User: I have a nanobody design against a flavin reductase from Burkholderiaceae.

Target: MQNQFSAQELRRAFSCFATGVTVITGLNEDAQPVGITISSFNTVSLNPPLVLWSIGSQSDLCNCFRIGQKQLIHVLDINQKELALVFAKQLNKNSIQMEHRIEPSGLMRLANCLAYFECETVAVHEGGDHHIIVARVLSIEQDSDRHPLLFAQSQFNQLALDPEGSIK

Starting binder: QVQLAETGGGLVQPGGARTLSCAASESISRFHVMGWYRQAPGKPRELVAEITIDGKTYYGDSLKGRFTISRDNAANTVNLQMNNLAPEDTALYYCNANKWSRIFLDEYWGQGTQVTVSS

Here is the predicted structure of the unmutated complex.
Amino acid sequence: MQNQFSAQELRRAFSCFATGVTVITGLNEDAQPVGITISSFNTVSLNPPLVLWSIGSQSDLCNCFRIGQKQLIHVLDINQKELALVFAKQLNKNSIQMEHRIEPSGLMRLANCLAYFECETVAVHEGGDHHIIVARVLSIEQDSDRHPLLFAQSQFNQLALDPEGSIK
Amino acid sequence: QVQLAETGGGLVQPGGARTLSCAASESISRFHVMGWYRQAPGKPRELVAEITIDGKTYYGDSLKGRFTISRDNAANTVNLQMNNLAPEDTALYYCNANKWSRIFLDEYWGQGTQVTVSS
């Protein structure tokens, strides 16, 4: 019932752990593309190739990622902070020009990302106020010339780079 | 506890202008997105404008370019300039602020300020 810390203290502690930023696109029941910004993406396994991420249990998008449903995970580039906010707040996309295409699967693919994982949900686990999505990786693409958008201490960040654009 | 306070509402004649201001109890630079919503009686709350921490702006479809959102870091406010007001703009206008902490959204709302455009 009672914790030795407040929810605010826990959130601050969580924010010390730096992450990349992803946008995960899927399909709703009407086969229309949806997307959500996620900072909980992590690796699970090489064989089979598995990843995980979590979604709030009250999200309208939970039903888009049930077992068997496909998703495209976009690892965002340092120049895609606006895109991260668009899909975090679901900002009015009618006033935004987003470079994208629709894959044969129907999934929205956002341009200029650092990496792409095409996945299928293989398990969903309860995690308190979130669901944990475990997904099998079906295909990958990456762009070695791009650098990740980071999120830490409730702020967007980037890697420190040497003069040649390499990670220090 | 974050508090948002709206000012600038009131009665205005058709074709008039008004600026709403939202003051925050902490630095506005700590919110990833701030914005304005409005709600007319018997209607759902609708987006008016949003501004990101980097200054990018987004507007609701019904504005027709008449409204401008901005931030004033010196005053620690987010402002909504409304021009060419019409009776259809009569509503309770709310300030909204959002902060993400990893996987958690903290969303805050003000109490609202009434704008009434005489018919």

How does it sit?

Model: With each chain numbered sequentially, not by an antibody scheme, the binder's CDR2 lies along the target's Lys81 to Asn92 stretch, and binder residues Val33, Tyr37, Glu50 and Asn98 surround target Lys89. CDR3 reaches across to the target's Arg11, Phe14, Ser39 and His130. All structures and binding effects here are computed, and would need experiments to confirm them.

User: The binder's His32 in CDR1 lies against target Phe151 and hydrogen-bonds to the Ser154 backbone, while Ile53 in CDR2 grazes Leu85 and Glu107 in CDR3 grazes Lys89. Does binding get worse or better with His32Leu, Ile53Phe and Glu107Tyr?

Model: Far worse, most likely. No reliable pose emerges. Leucine cannot make histidine's side-chain hydrogen bond, and the acid near Lys89 is gone, but the blame can't be divided.

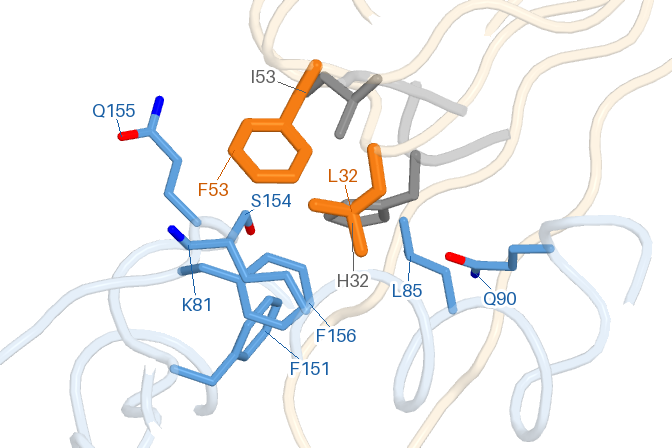
His32Leu and Ile53Phe near target Leu85, Phe151 and Ser154, with old side chains gray, new ones orange and target residues blue. In every panel, a dashed line is a polar contact in that particular model; some don't hold up in repeat predictions, and the text doesn't count them.

User: The binder's Tyr59 backbone hydrogen-bonds to target Asn92, Ser101 bonds to Ser154, and Phe104 rests on Arg11, Phe14 and His130. With Tyr59Arg, Ser101Tyr and Phe104Arg, is binding predicted to drop?

Model: Yes, steeply, and the binder finds no dependable placement. An arginine beside target Arg11 may be repelled, though no change is isolated.

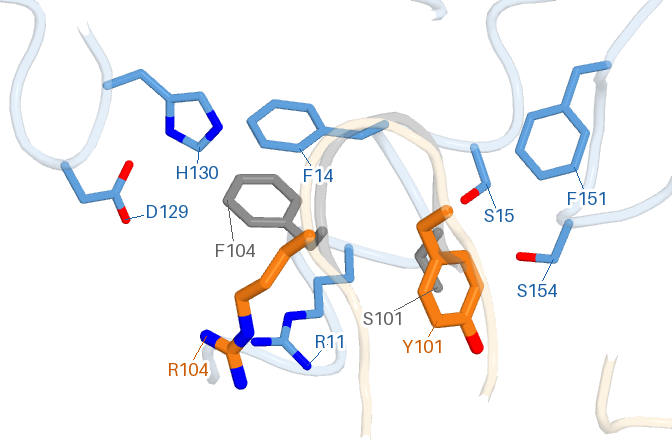
Phe104Arg and Ser101Tyr laid onto the earlier pose, near target Arg11, Phe14, His130 and Ser154.

User: In CDR2, Thr52 touches target Leu85 and Lys56 touches Glu82, while Leu105 in CDR3 has no steady partner. What's the outcome of Thr52Ser, Lys56Tyr and Leu105Ser?

Model: A predicted reduction in binding. The pose changes: Ser52 loses steady contact, Tyr56 lands on target Met1 and Asn3, and Ser105 brushes Gln8 and Arg11. Weakened CDR2 anchoring is one possible cause. The starting design remains the template.

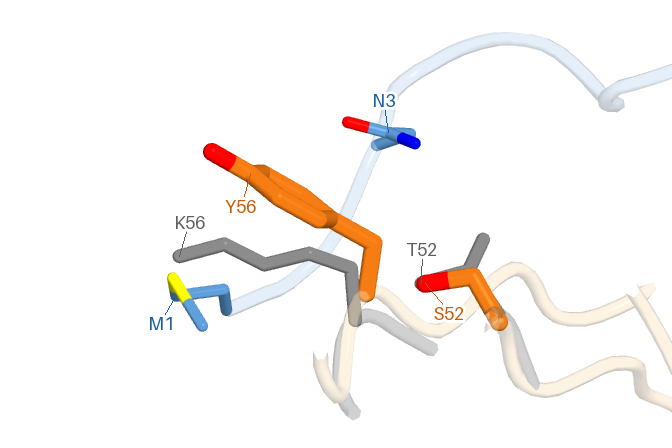
Lys56Tyr and Thr52Ser, with the old binder laid onto the new pose and target Met1 and Asn3 drawn.

User: True or false: Phe104Ile alone, replacing the CDR3 ring against target Arg11, Phe14 and His130, would outperform the template.

Model: False, it is expected to underperform. Ile104 keeps only Arg11. The binder's Trp100 shifts from target Ala88 toward Val21, Thr37 and Ser39, and Tyr58 loses Val86. A branched side chain may restrict the loop without replacing the ring's packing.

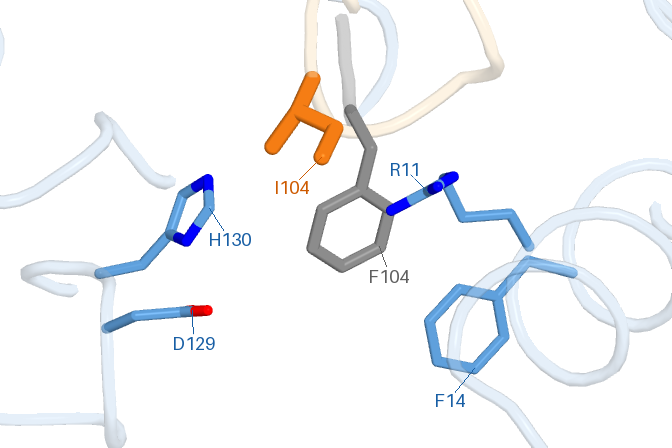
Phe104Ile beside target Arg11, Phe14 and His130.

User: Should Phe104Gly, which removes that same ring entirely, bind worse than the template?

Model: No, it is predicted to bind better, and it becomes the template. Gly104 has no steady contact, but the binder's Ile103 now covers target Arg11, Phe14 and His130, and Leu105 reaches Ala88 and Lys89. Trp100 gives up Lys89 and Ser154 for Thr37, Ile38 and Ser39. Glycine's backbone freedom probably lets the loop settle in a way that phenylalanine and isoleucine hinder.

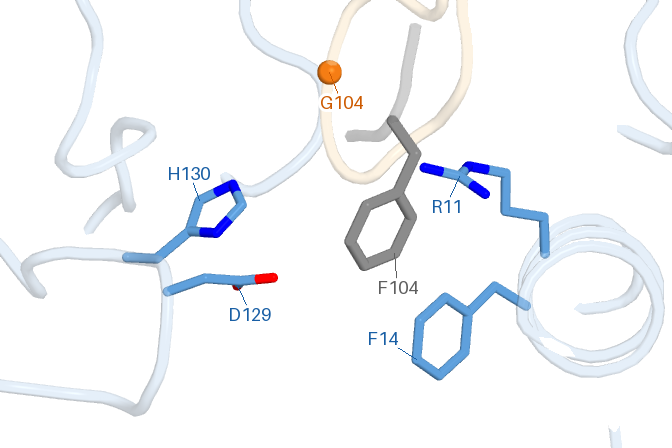
Phe104Gly beside target Arg11, Phe14 and His130.

User: Ser101 in CDR3 now only skims target Arg11, Ser39 and Phe151. Is binding worse or better with Ser101Ile?

Model: Worse, most likely. Ile101 presses against Arg11, and the binder's Arg102 gains a backbone hydrogen bond to Ser39, so the contacts don't explain the decline.

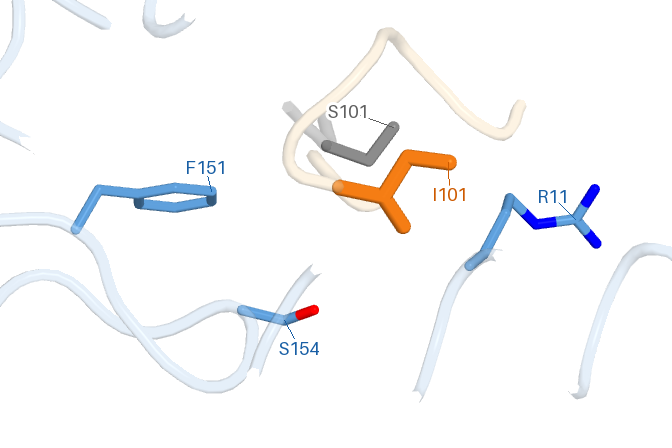
Ser101Ile near target Arg11, Phe151 and Ser154.

User: In CDR3, Asn98 and Leu105 touch target Lys89, and Trp100 spans Thr37, Ile38, Ser39, Ala88, Phe151 and Phe156. Assume Asn98Asp, Trp100Met and Leu105Met are introduced. Is binding predicted to drop?

Model: Yes, it is. Asp98 forms a salt bridge with Lys89 and Met105 lies on Ala88 and Lys89, but the binder's Tyr37 loses its hydrogen bond to that lysine, and Met100 keeps only the phenylalanines. The new bridge may merely displace an existing interaction, though no single change can be blamed.

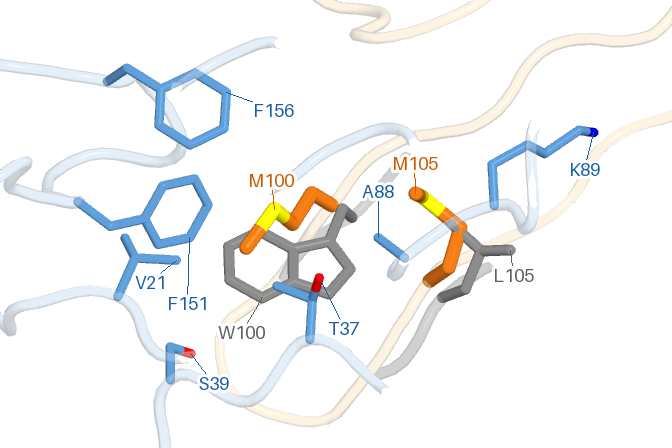
Trp100Met and Leu105Met among target Thr37, Ala88, Lys89, Phe151 and Phe156.

User: Tyr58 in CDR2 hydrogen-bonds to target Glu82 and covers Val86, Leu91 and Ile96. What's the binding outcome of Tyr58Asn?

Model: A large predicted reduction, with no trustworthy pose. Asparagine is probably too short and polar to cover that hydrophobic patch while reaching Glu82.

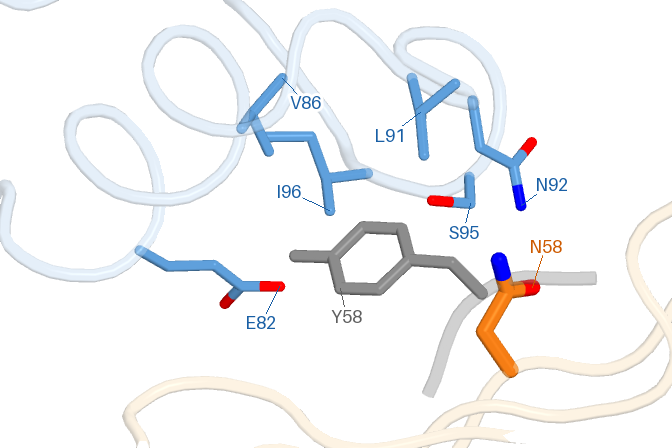
Tyr58Asn near target Glu82, Val86, Leu91 and Ile96.

User: Asn98 touches target Lys89, Ser101 skims Arg11, Ser39 and Phe151, and Ile103 sits on Arg11, Phe14 and His130, with a backbone hydrogen bond to His130. True or false: Asn98Asp, Ser101Thr and Ile103Leu would outperform the template.

Model: False, the variant is predicted to fall far short, and its placement is uncertain. Leucine may fit that surface poorly, but Asn98Asp is also shared with an earlier weaker variant, so the cause stays open.

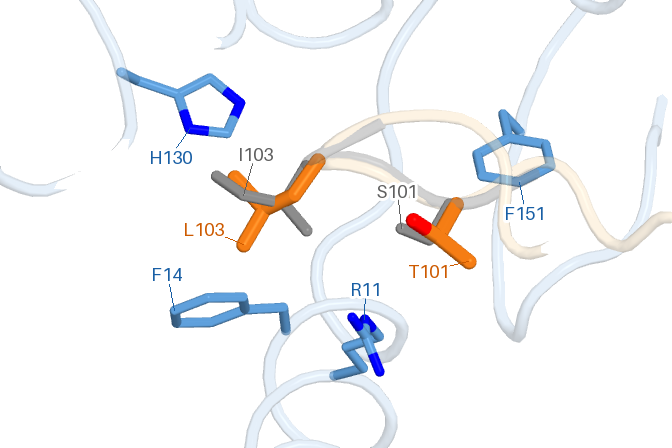
Ile103Leu and Ser101Thr near target Arg11, Phe14, His130 and Phe151.

User: Glu50 in CDR2 makes a salt bridge with target Lys89 and touches Leu91. Should Glu50Gln bind worse than the template?

Model: Yes, it is expected to. Gln50 keeps Leu91 and hydrogen-bonds to the backbone of Gln90 and Asn92 instead, while the binder's Val33 and Tyr37 both lose Lys89. The charge seems to hold the lysine among its partners.

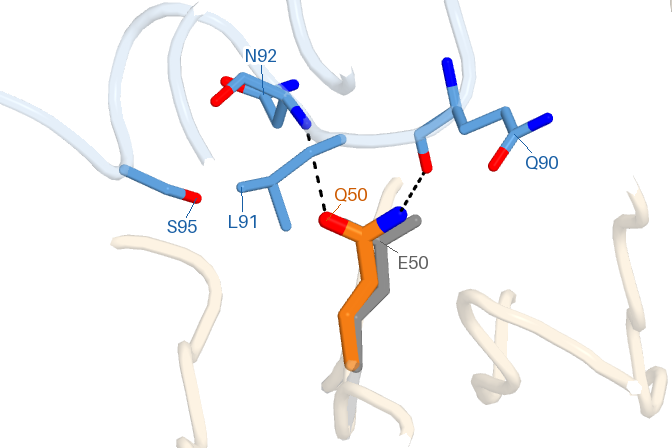
Glu50Gln, with the old binder laid onto the new pose, near target Gln90, Leu91 and Asn92.

User: Glu107 in CDR3 makes only glancing contact with target Lys89. Is binding expected to weaken or strengthen with the Glu107Met variant?

Model: It most likely weakens a great deal, and no convincing pose remains. So light a contact doesn't explain that. The acid may attract Lys89 from a distance or support the loop's shape, which would also fit the variant containing Glu107Tyr.

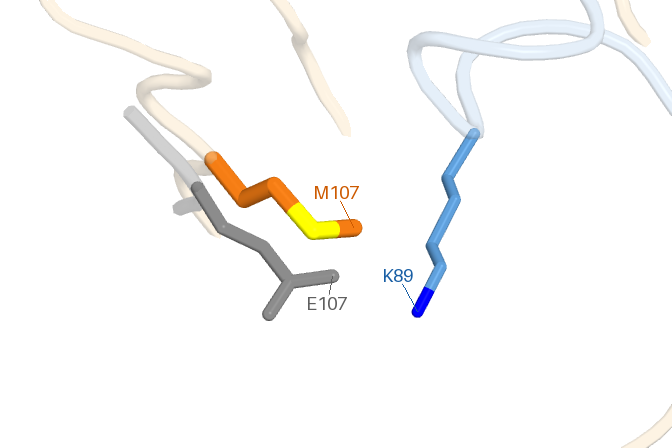
Glu107Met near target Lys89.

User: Val33 in CDR1 touches target Lys89, Trp100 stretches from Thr37 to Phe151 and Phe156, and Ser101 skims Arg11, Ser39 and Phe151. With Val33Ile, Trp100Met and Ser101Thr, is binding predicted to drop?

Model: No, it's predicted to rise, and this becomes the template. Ile33 reaches Leu85 and Leu91 as well as Lys89, Met100 lies on Phe151 and Phe156, and Thr101 meets Arg11. The binder's Thr52 gains a hydrogen bond to target Glu82, although Lys56 loses its salt bridge there and Asp54 comes close to that like charge. Fuller hydrophobic packing by Ile33 is a plausible contributor, but no variant isolates it.

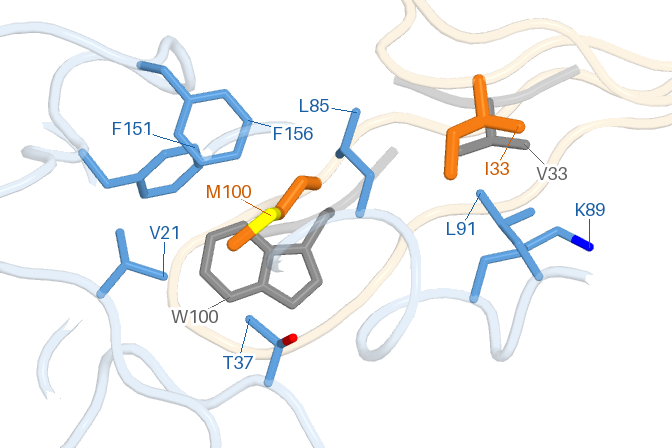
Trp100Met and Val33Ile among target Leu85, Lys89, Leu91, Phe151 and Phe156.

User: Asp54 in CDR2 has a salt bridge with target Lys81 and sits near Glu82. What's the outcome of Asp54Leu?

Model: A predicted improvement in binding, so the template takes on Leu54. It packs against Lys81 and Glu82, and the binder's Tyr58 gains Asn92 while His32 loses Phe156. Removing the repulsion and covering those side chains' carbon stems probably outweighs the lost bridge.

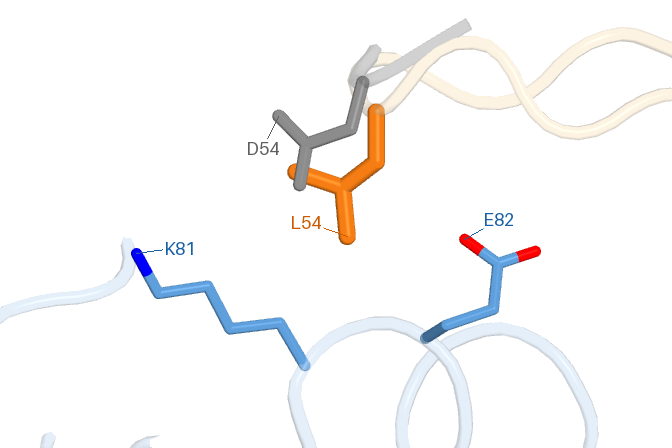
Asp54Leu beside target Lys81 and Glu82.

User: Arg102 in CDR3 rests on target Phe14 and Thr19 and hydrogen-bonds to Ser39 through both backbone and side chain. True or false: Arg102Gly would outperform the template.

Model: False, the two are predicted to roughly tie, and the template keeps Arg102. Gly102 retains just the backbone bond to Ser39, suggesting that the side chain adds little overall.

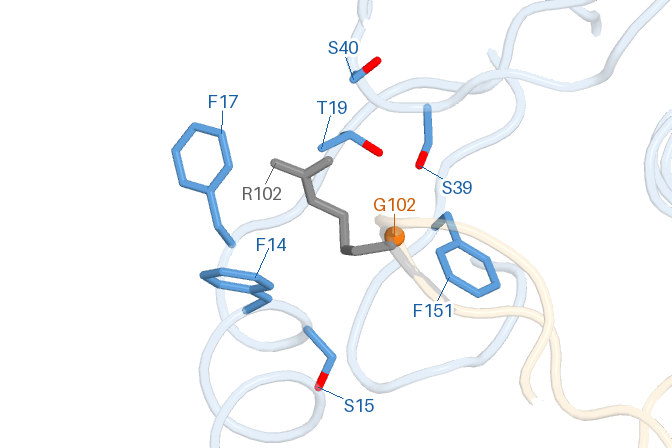
Arg102Gly near target Phe14, Thr19 and Ser39.

User: Leu105 in CDR3 lies against target Ala88 and Lys89. Should Leu105Ala bind worse than the template?

Model: Yes, worse is the prediction. Ala105 makes no steady contact, and the binder's Ile103 loses target Arg11, although Met100 picks up Ala88. Leucine's reach probably helps brace the loop.

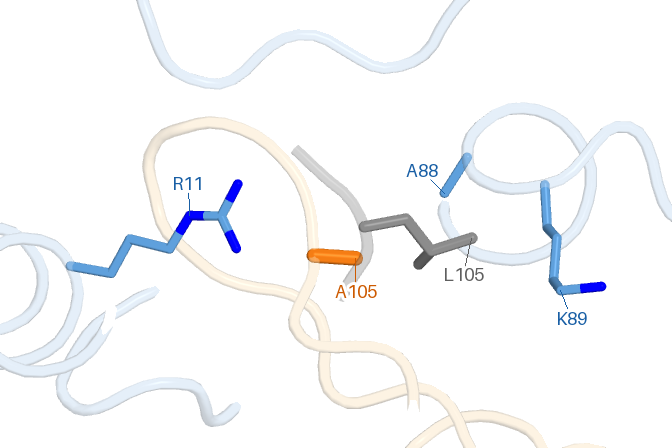
Leu105Ala near target Arg11, Ala88 and Lys89.

User: Which design is best overall?

Model: The one carrying Val33Ile, Asp54Leu, Trp100Met, Ser101Thr and Phe104Gly. It is predicted to bind far better than the start, with a confidently modelled interface.

Final binder: QVQLAETGGGLVQPGGARTLSCAASESISRFHIMGWYRQAPGKPRELVAEITILGKTYYGDSLKGRFTISRDNAANTVNLQMNNLAPEDTALYYCNANKMTRIGLDEYWGQGTQVTVSS

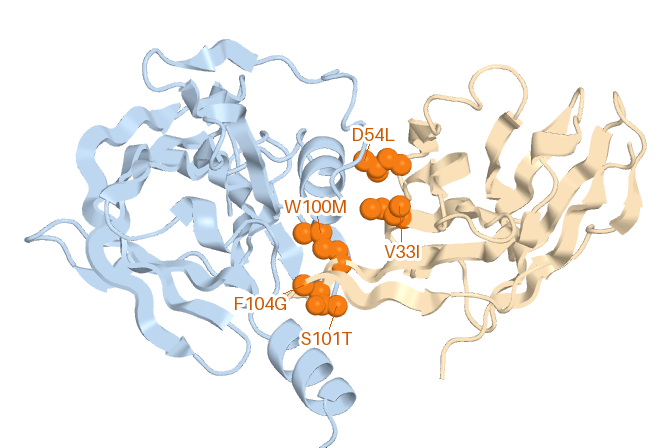
The final complex, with the target pale blue, the binder pale orange and side chains that differ from the start as orange spheres.

User: What does this target want from a binder?

Model: The predictions favor surrounding target Lys89 with an acid at binder position 50, a hydrogen bond from Tyr37 and packing from Ile33 and Leu105, with Glu107 retained. They favor tyrosine at 58, bonding to target Glu82 while covering Val86 and Leu91, and leucine over aspartate at 54.

In CDR3, they favor glycine at 104, with Ile103 on target Arg11, Phe14 and His130, and Asp106 paired with Arg11. The best design puts methionine at 100 against target Phe151 and Phe156 and threonine at 101, though neither is tested alone. Position 102 appears to need little beyond its backbone.

They argue against neutralizing binder positions 50 or 107, shrinking 58 or 105, and placing isoleucine at 101 or 104. An extra contact or salt bridge does not by itself mean better predicted binding.